# Single substitutions in a nanobody designed against MT2650

The target was MT2650, an uncharacterized protein from Mycobacterium tuberculosis. The modelled site lay across several of its β-strands and the adjoining loops.

Target sequence: MYPCERVGLSFTETAPYLFRNTVDLAITPEQLFEVLADPQAWPRWATVITKVTWTSPEPFGAGTTRIVEMRGGIVGDEEFISWEPFTRMAFRFNECSTRAVGAFAEDYRVQAIPGGCRLTWTMAQKLAGPARPALFVFRPLLNLALRRFLRNLRRYTDARFAAAQQS

Starting nanobody (VHH) sequence: QVQLVESGGGLVQPGGSLRLSCAASGRIFRFLRMNWVRQPPGKGLEWVSGIGSGGSSTTYADSVEGRFTIIRDNDKKMVYLQMTSLKTEDTAVYYCAKGSRSGDLRGLYYEGQGTQVTVSS

Predicted starting complex, target first:
């Protein structure tokens, strides 16, 4: 694991690489936060993720930490910089298993809408090392993967909460 | 979840040496930054030393730099604090902590009982 720059919320607006995507969900903001707090849910929709392990106790808030293991042996040590039920959560990497990531943050903004909620997902990156030009060229492929993850989230939440209504 | 158990404390004379051990559990130990913190008698916690998950990114408080060495063994899930040139000011309960320090110990998590180190003539 290698140290990352310890960025704040402003990095989600000023980072060299920003990916912002939106999905409308047929669940409430409260139900979405239940999903975001569930370590077993993350691999079901963000399928690059293989396991999420919370490493600090509840209640969750700014300073809460977790380990996120991803395909290819990539690992992130994440610290929450915002946890605002049920409107926002954001986190940064404190450490990453690859030197290609100099800084990393994600910002999840949740807005109630008629019939459910709208999630705006921002992924912010600062790349490091000699592979930066190549990684820049592949940005459109990354954004396509992020859009697929949001479609997965919609499918997952539709199934999870439709079944829960009847029990 | 990672559980932490400290050992190796004791009574030593000033100038003496002691090696503290921290036994960890859980599969994610090798991904975690690890630290030693201490609580002197009648005082609050203070950070002593930290080590990155790979074992090469070591940091020390000014008061212990040059005298203490932090080491980890990811295969055995162990963290060590090798203490030399001990002073009476080093008397404290020592705790093993996971996480990355942010300012006033924010981001450090410990759960063990600690190990008592007493430096006395």
């Amino acid at each position: 694991m290698y140290p990352c720059e310890r960025v704040g919320l402003s990095f989600t607006e000023t980072a060299p690489y920003l990916f912002r995507n939106t999905v409308d969900l047929a669940i409430t903001p409260e139900q979405l936060f239940e999903v975001l707090a569930d370590p077993q849910a993350w691999p079901r929709w963000a399928t690059v993720i293989t396991k999420v392990t919370w490493t600090s106790p509840e209640p969750f808030g700014a300073g809460t930490t977790r380990i996120v293991e991803m395909r290819g042996g990539i690992v992130g040590d994440e610290e929450f910089i915002s946890w605002e039920p049920f409107t926002r959560m954001a986190f940064r990497f404190n450490e990453c298993s690859t030197r290609a990531v100099g800084a990393f943050a994600e910002d999840y903004r949740v807005q109630a809408i008629p019939g459910g909620c709208r999630l705006t997902w921002t992924m912010a990156q600062k790349l490091a090392g000699p592979a930066r030009p190549a990684l820049f060229v592949f940005r459109p492929l990354l954004n396509l993967a992020l859009r697929r993850f949001l479609r997965n989230l919609r499918r997952y939440t539709d199934a999870r909460f439709a079944a829960a209504q009847q029990s | 979840q990672v559980q932490l158990v400290e050992s190796g404390g004791g009574l030593v004379q000033p100038g003496g040496s002691l090696r503290l051990s921290c036994a960890a559990s859980g599969r994610i130990f090798r991904f975690l930054r690890m630290n030693w913190v201490r609580q002197p008698p009648g005082k609050g916690l203070e950070w002593v030393s930290g080590i990155g998950s790979g074992g090469s990114s070591t940091t020390y408080a000014d008061s212990v730099e040059g005298r203490f060495t932090i080491i980890r063994d990811n295969d055995k899930k162990m963290v060590y604090l090798q203490m030399t040139s001990l002073k009476t000011e080093d008397t404290a309960v020592y705790y093993c902590a996971k996480g990355s320090r942010s300012g006033d110990l924010r981001g450090l998590y410990y759960e063990g009982q600690g190990t008592q180190v007493t430096v006395s003539s």

Residues were numbered sequentially along each chain, without an antibody numbering scheme. All structures and changes in binding were computed, and none was measured. Each variant carried one substitution in the baseline, meaning the best design up to that point.

## I28L

The starting design had no reliable binding pose, so no contacts could be assigned to binder I28. The I28L variant brought neither gain nor loss in predicted binding and was set aside. Rearranging this aliphatic side chain left the pose unresolved.

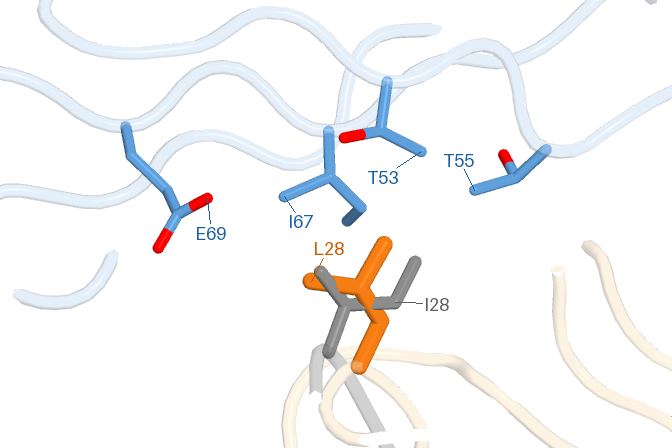
I28L near target T53, T55, I67 and E69, with the old side chain in gray, the new one in orange and target residues in blue. Throughout, dashed lines are the polar contacts of just the one model drawn; some don't hold up in repeat predictions, and the text doesn't count them.

## G52S

Binder G52 likewise had no assignable contacts. Swapped into the baseline, G52S slightly boosted predicted binding and was carried forward. The binder could now be placed on the target, although S52 made no persistent contact. Serine allows fewer backbone conformations than glycine and may have helped by steadying its loop.

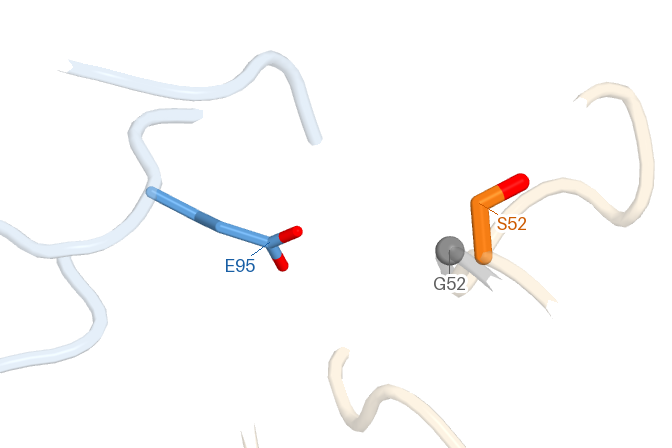
G52S shown with target E95.

## R101N

Binder R101 only grazed target R6. With R101N, predicted recognition of the target continued about unaltered, and the baseline was retained. The variant could not be placed reliably, so the contacts of the shorter, neutral asparagine remained unknown.

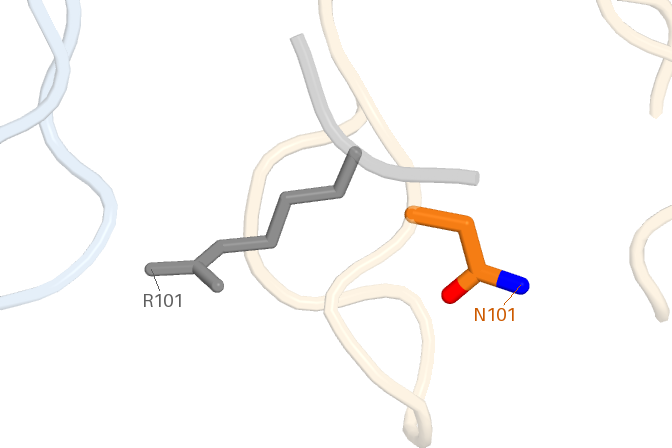
R101N, with the old binder superimposed on the new pose and no target residue close enough to be drawn.

## G107F

Binder G107 had no lasting contact with the target. Carrying G107F, the binder was predicted to bind slightly more readily, and this became the baseline. F107 lay against target A62, G63 and T64 and formed a backbone hydrogen bond to target S56. The pose shifted: binder S53 gained a hydrogen bond to target E95, binder F31 left target I67 and E69, and binder Y109 left target S56. The small target residues probably offered an accessible surface for the ring, with the losses elsewhere perhaps limiting the benefit.

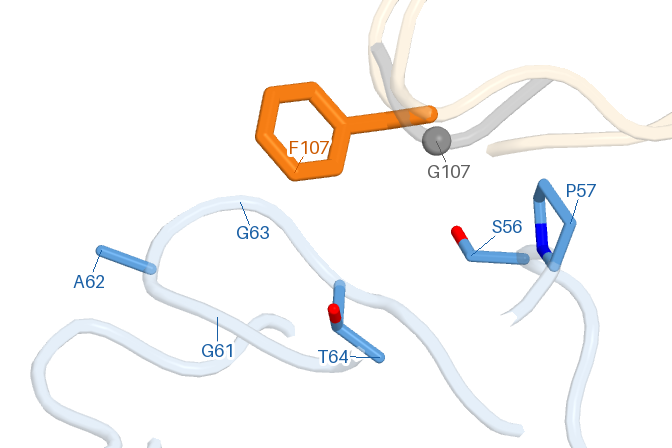
G107F near target S56, P57 and G61 to T64, with the old binder superimposed on the new pose.

## S57T

Binder S57 did not consistently touch the target. The S57T variant showed no predicted gain or loss and was not kept. Threonine also found no regular partner. Elsewhere, binder Q1 and S100 gained hydrogen bonds to target K51 and the target G63 backbone, respectively, and binder F31 replaced I28 against target I67, all without net benefit.

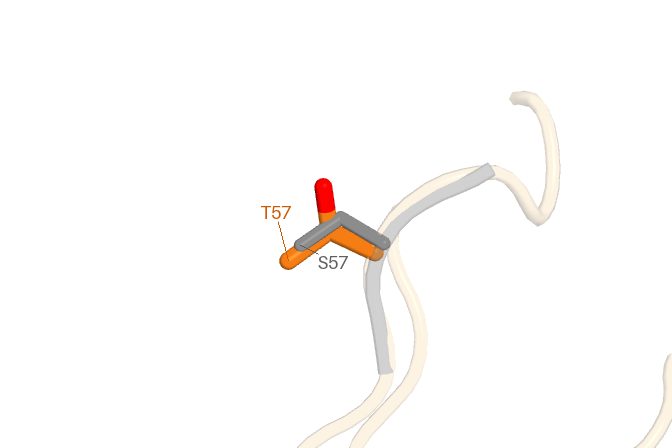
S57T, with no target residue close enough to be drawn.

## Y109H

Binder Y109 rested on target P57. Introduced into the baseline, Y109H did not appreciably alter predicted binding, so tyrosine stayed. H109 contacted target S56 and P57 and hydrogen-bonded to target S56 and the T55 backbone. Binder F107, however, lost its bond to target S56 and its contact with A62. Binder F31 regained target I67, while binder R101 approached the like charge of target R92. These gains and costs may have cancelled.

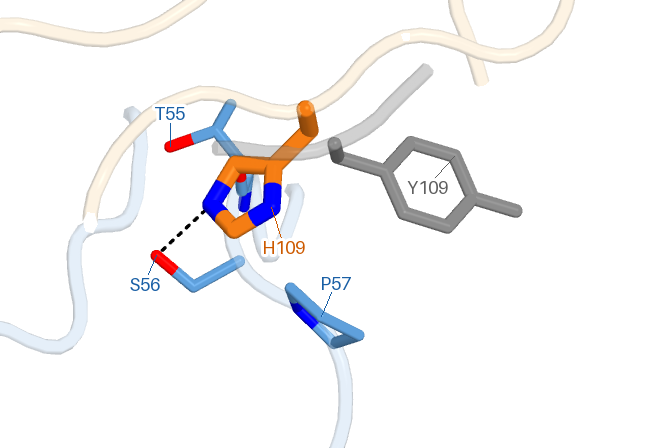
Y109H shown with target T55, S56 and P57.

## I28L

Binder I28 now sat against target T53 and I67. When I28L was made in this background, predicted recognition deteriorated, and the variant was dropped. No dependable pose remained. Leucine matches isoleucine in size and hydrophobicity, so the β-branched shape of isoleucine probably mattered. The starting design may have shown no effect because it had no settled interface to lose.

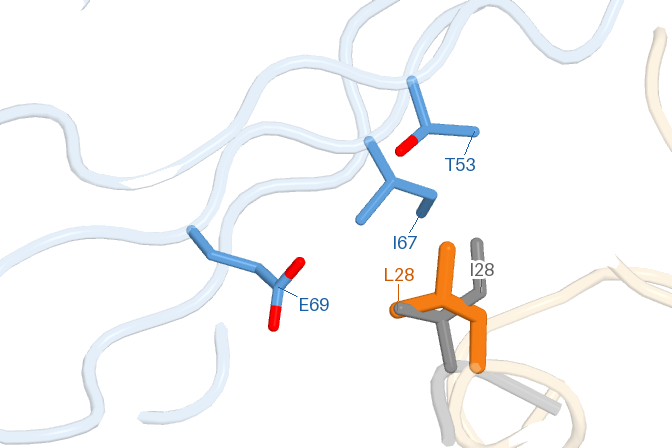
I28L shown with target T53, I67 and E69.

## I28N

The baseline still held binder I28 against target T53 and I67. With I28N, the binder was predicted to bind far less readily, and isoleucine was retained. The pose was again unresolved. Asparagine changed the shape and also brought a polar amide to a largely nonpolar contact, which could explain why it cost more than leucine.

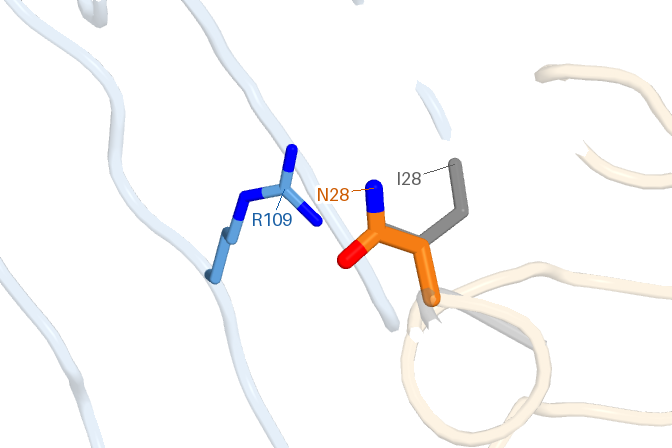
I28N shown with target R109, with the old binder superimposed on the new pose.

## G99D

Binder G99 lightly brushed target T55 and T65. The G99D variant was predicted to bind worse and was discarded. It gave no trustworthy pose to inspect. There may have been little room for a side chain, particularly a carboxylate that would have to shed water beside two uncharged threonines, or the loop may have needed glycine's flexibility.

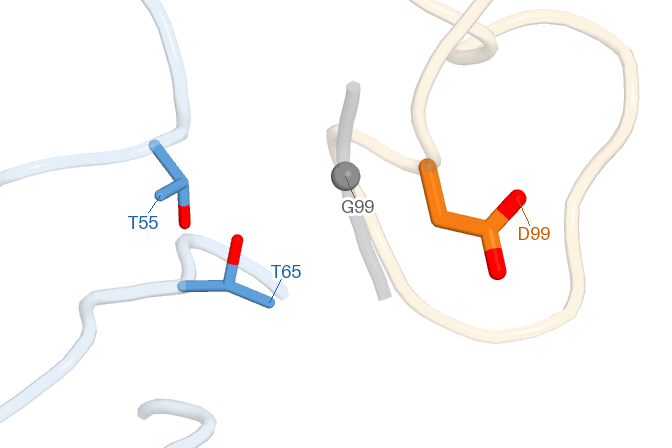
G99D shown with target T55 and T65.

## R101S

Binder R101 now lay against target G63 and formed a salt bridge with target E79. Placed in the baseline, R101S greatly boosted predicted binding and was carried forward. S101 had no persistent target contact. Binder F107 extended onto target G61, while binder I28 lost contact with target I67.

These small contact changes did not explain so large a gain. Removing a long, flexible side chain may have let the loop settle better. Asparagine had not helped at this position, but it was tried before G107F shifted the pose, so either the smaller size of serine or the new background could have made the difference.

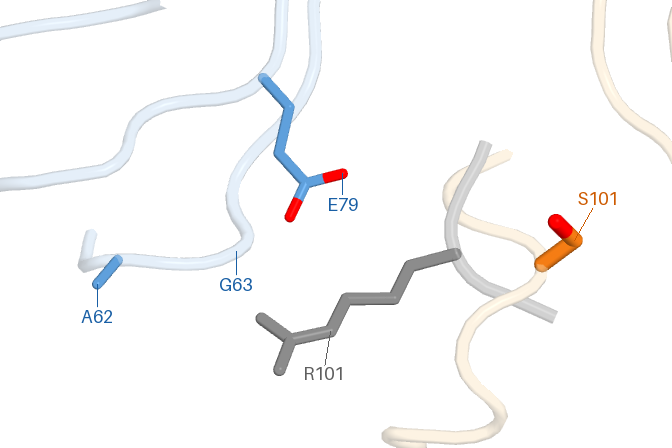
R101S shown with target A62, G63 and E79.

## L108V

Binder L108 made only glancing contact with target P57. After L108V, predicted recognition remained much the same, and leucine was kept. Valine was just as peripheral. Binder S53 gained a backbone hydrogen bond to target E95 and binder Y109 lost contact with target P57, apparently an even exchange.

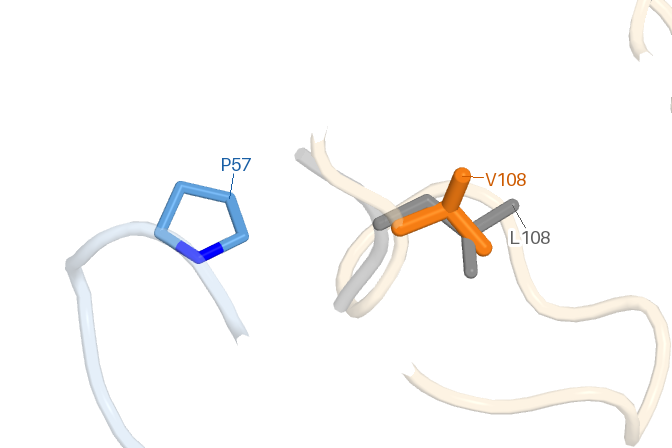
L108V shown with target P57.

## L108W

In the unchanged baseline, binder L108 scarcely reached target P57. Bearing L108W, the binder was predicted to bind about as before, and the substitution was not adopted. Even tryptophan only skimmed the proline. Binder I28 regained target I67, and binder K98 contacted target T55 and hydrogen-bonded to T65, while binder Y109 lost target P57. Tolerance of both smaller and larger residues suggested that side chain 108 contributed little to the interface.

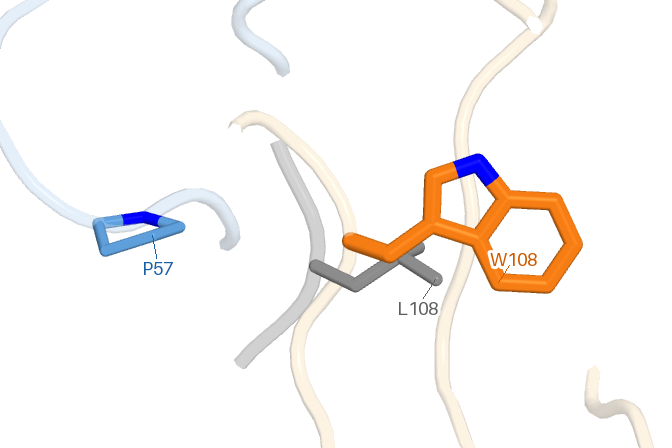
L108W shown with target P57.

## R27I

Binder R27 formed a salt bridge with target E69 while lying near the positive charge of target K51. The R27I variant was predicted to bind far worse and was dropped. The binder no longer had a well-defined placement. Attraction to the glutamate probably outweighed repulsion from the lysine, and a short, nonpolar isoleucine could not replace it.

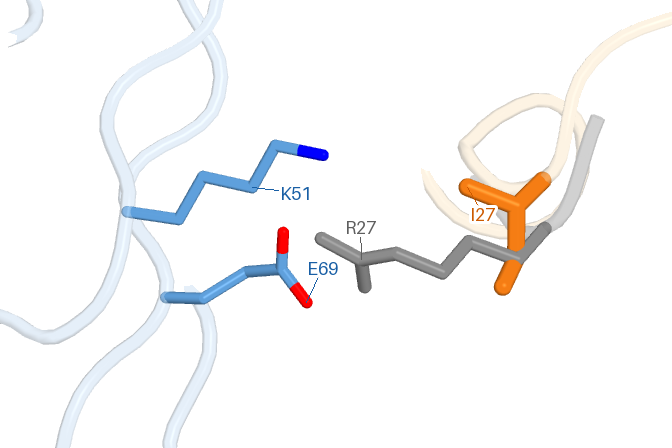
R27I shown with target K51 and E69.

## F107T

Binder F107 covered target G61, A62, G63 and T64 and made a backbone hydrogen bond to target S56. Swapped into the baseline, F107T impaired predicted binding, so phenylalanine stayed. T107 kept the hydrogen bond and the contacts with target G63 and T64, but lost G61 and A62. New hydrogen bonds from binder S100 to target E79 and N94 did not compensate. As with glycine at this position, the likely shortfall was the lack of a broad surface to cover the target loop.

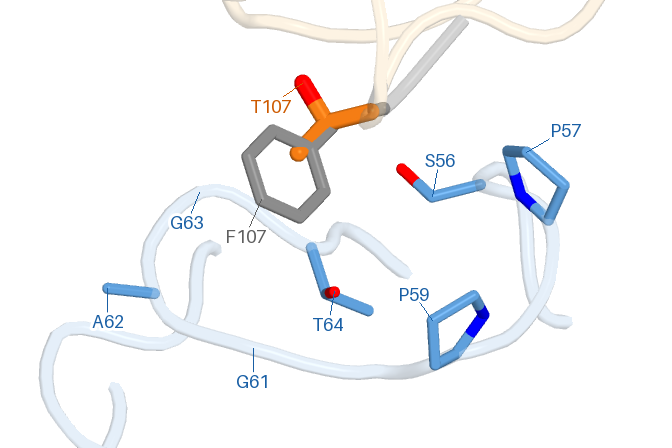
F107T shown with target S56, P57, P59 and G61 to T64.

## L32M

Binder L32 nestled against target T55 and I67. Once L32M was made, predicted recognition continued essentially unaltered, and the baseline stood. M32 kept only the contact with target T55, while binder Q1 gained a hydrogen bond to target K51. A flexible hydrophobic residue of similar size appeared to be an adequate replacement.

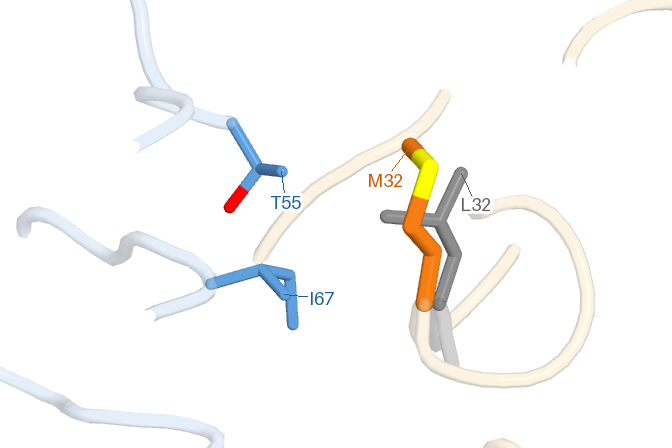
L32M shown with target T55 and I67.

## The resulting design and its interface

The best design combined G52S, G107F and R101S. It was predicted to bind far better than the starting nanobody, although confidence in the modelled interface was only moderate.

Final sequence: QVQLVESGGGLVQPGGSLRLSCAASGRIFRFLRMNWVRQPPGKGLEWVSGISSGGSSTTYADSVEGRFTIIRDNDKKMVYLQMTSLKTEDTAVYYCAKGSSSGDLRFLYYEGQGTQVTVSS

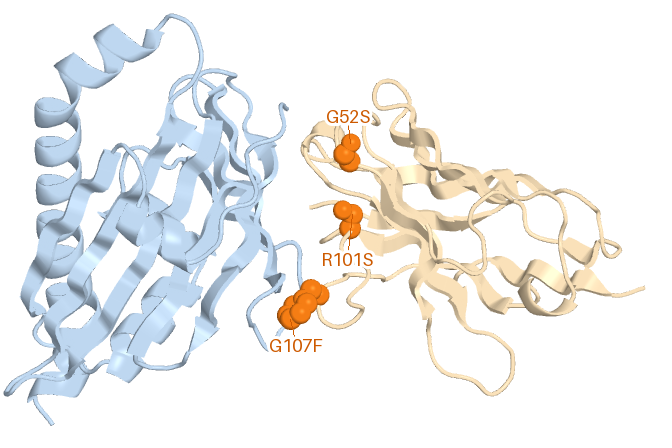
The whole final complex, with the target in pale blue, the binder in pale orange and the side chains that differ from the start as orange spheres.

The predictions favored a binder with three anchors: a long, positive side chain at position 27 to pair with target E69, a β-branched hydrophobic isoleucine at 28 against target T53, and an aromatic ring at 107 across target G61 to T64. Around these, binder L32 met target T55 and I67, and binder Y109 met target T55, S56 and P57, with methionine and histidine tolerated at the respective positions. Binder F31 contacted target M1, I67 and V75, and binder S53 touched target M1 and hydrogen-bonded to E95. Neither was varied, nor was binder R33, which remained near the like charge of target R6.

Away from the main contacts, the predictions favored small binder residues: serine at 52 and 101 and glycine at 99. The substitutions tried at 57 and 108 made little difference. The changes to avoid were replacing the charge at 27 with a nonpolar group, reshaping position 28 or making it polar, placing aspartate at 99, restoring arginine at 101 and shrinking the side chain at 107. Additional hydrogen bonds alone were a poor guide to better predicted binding.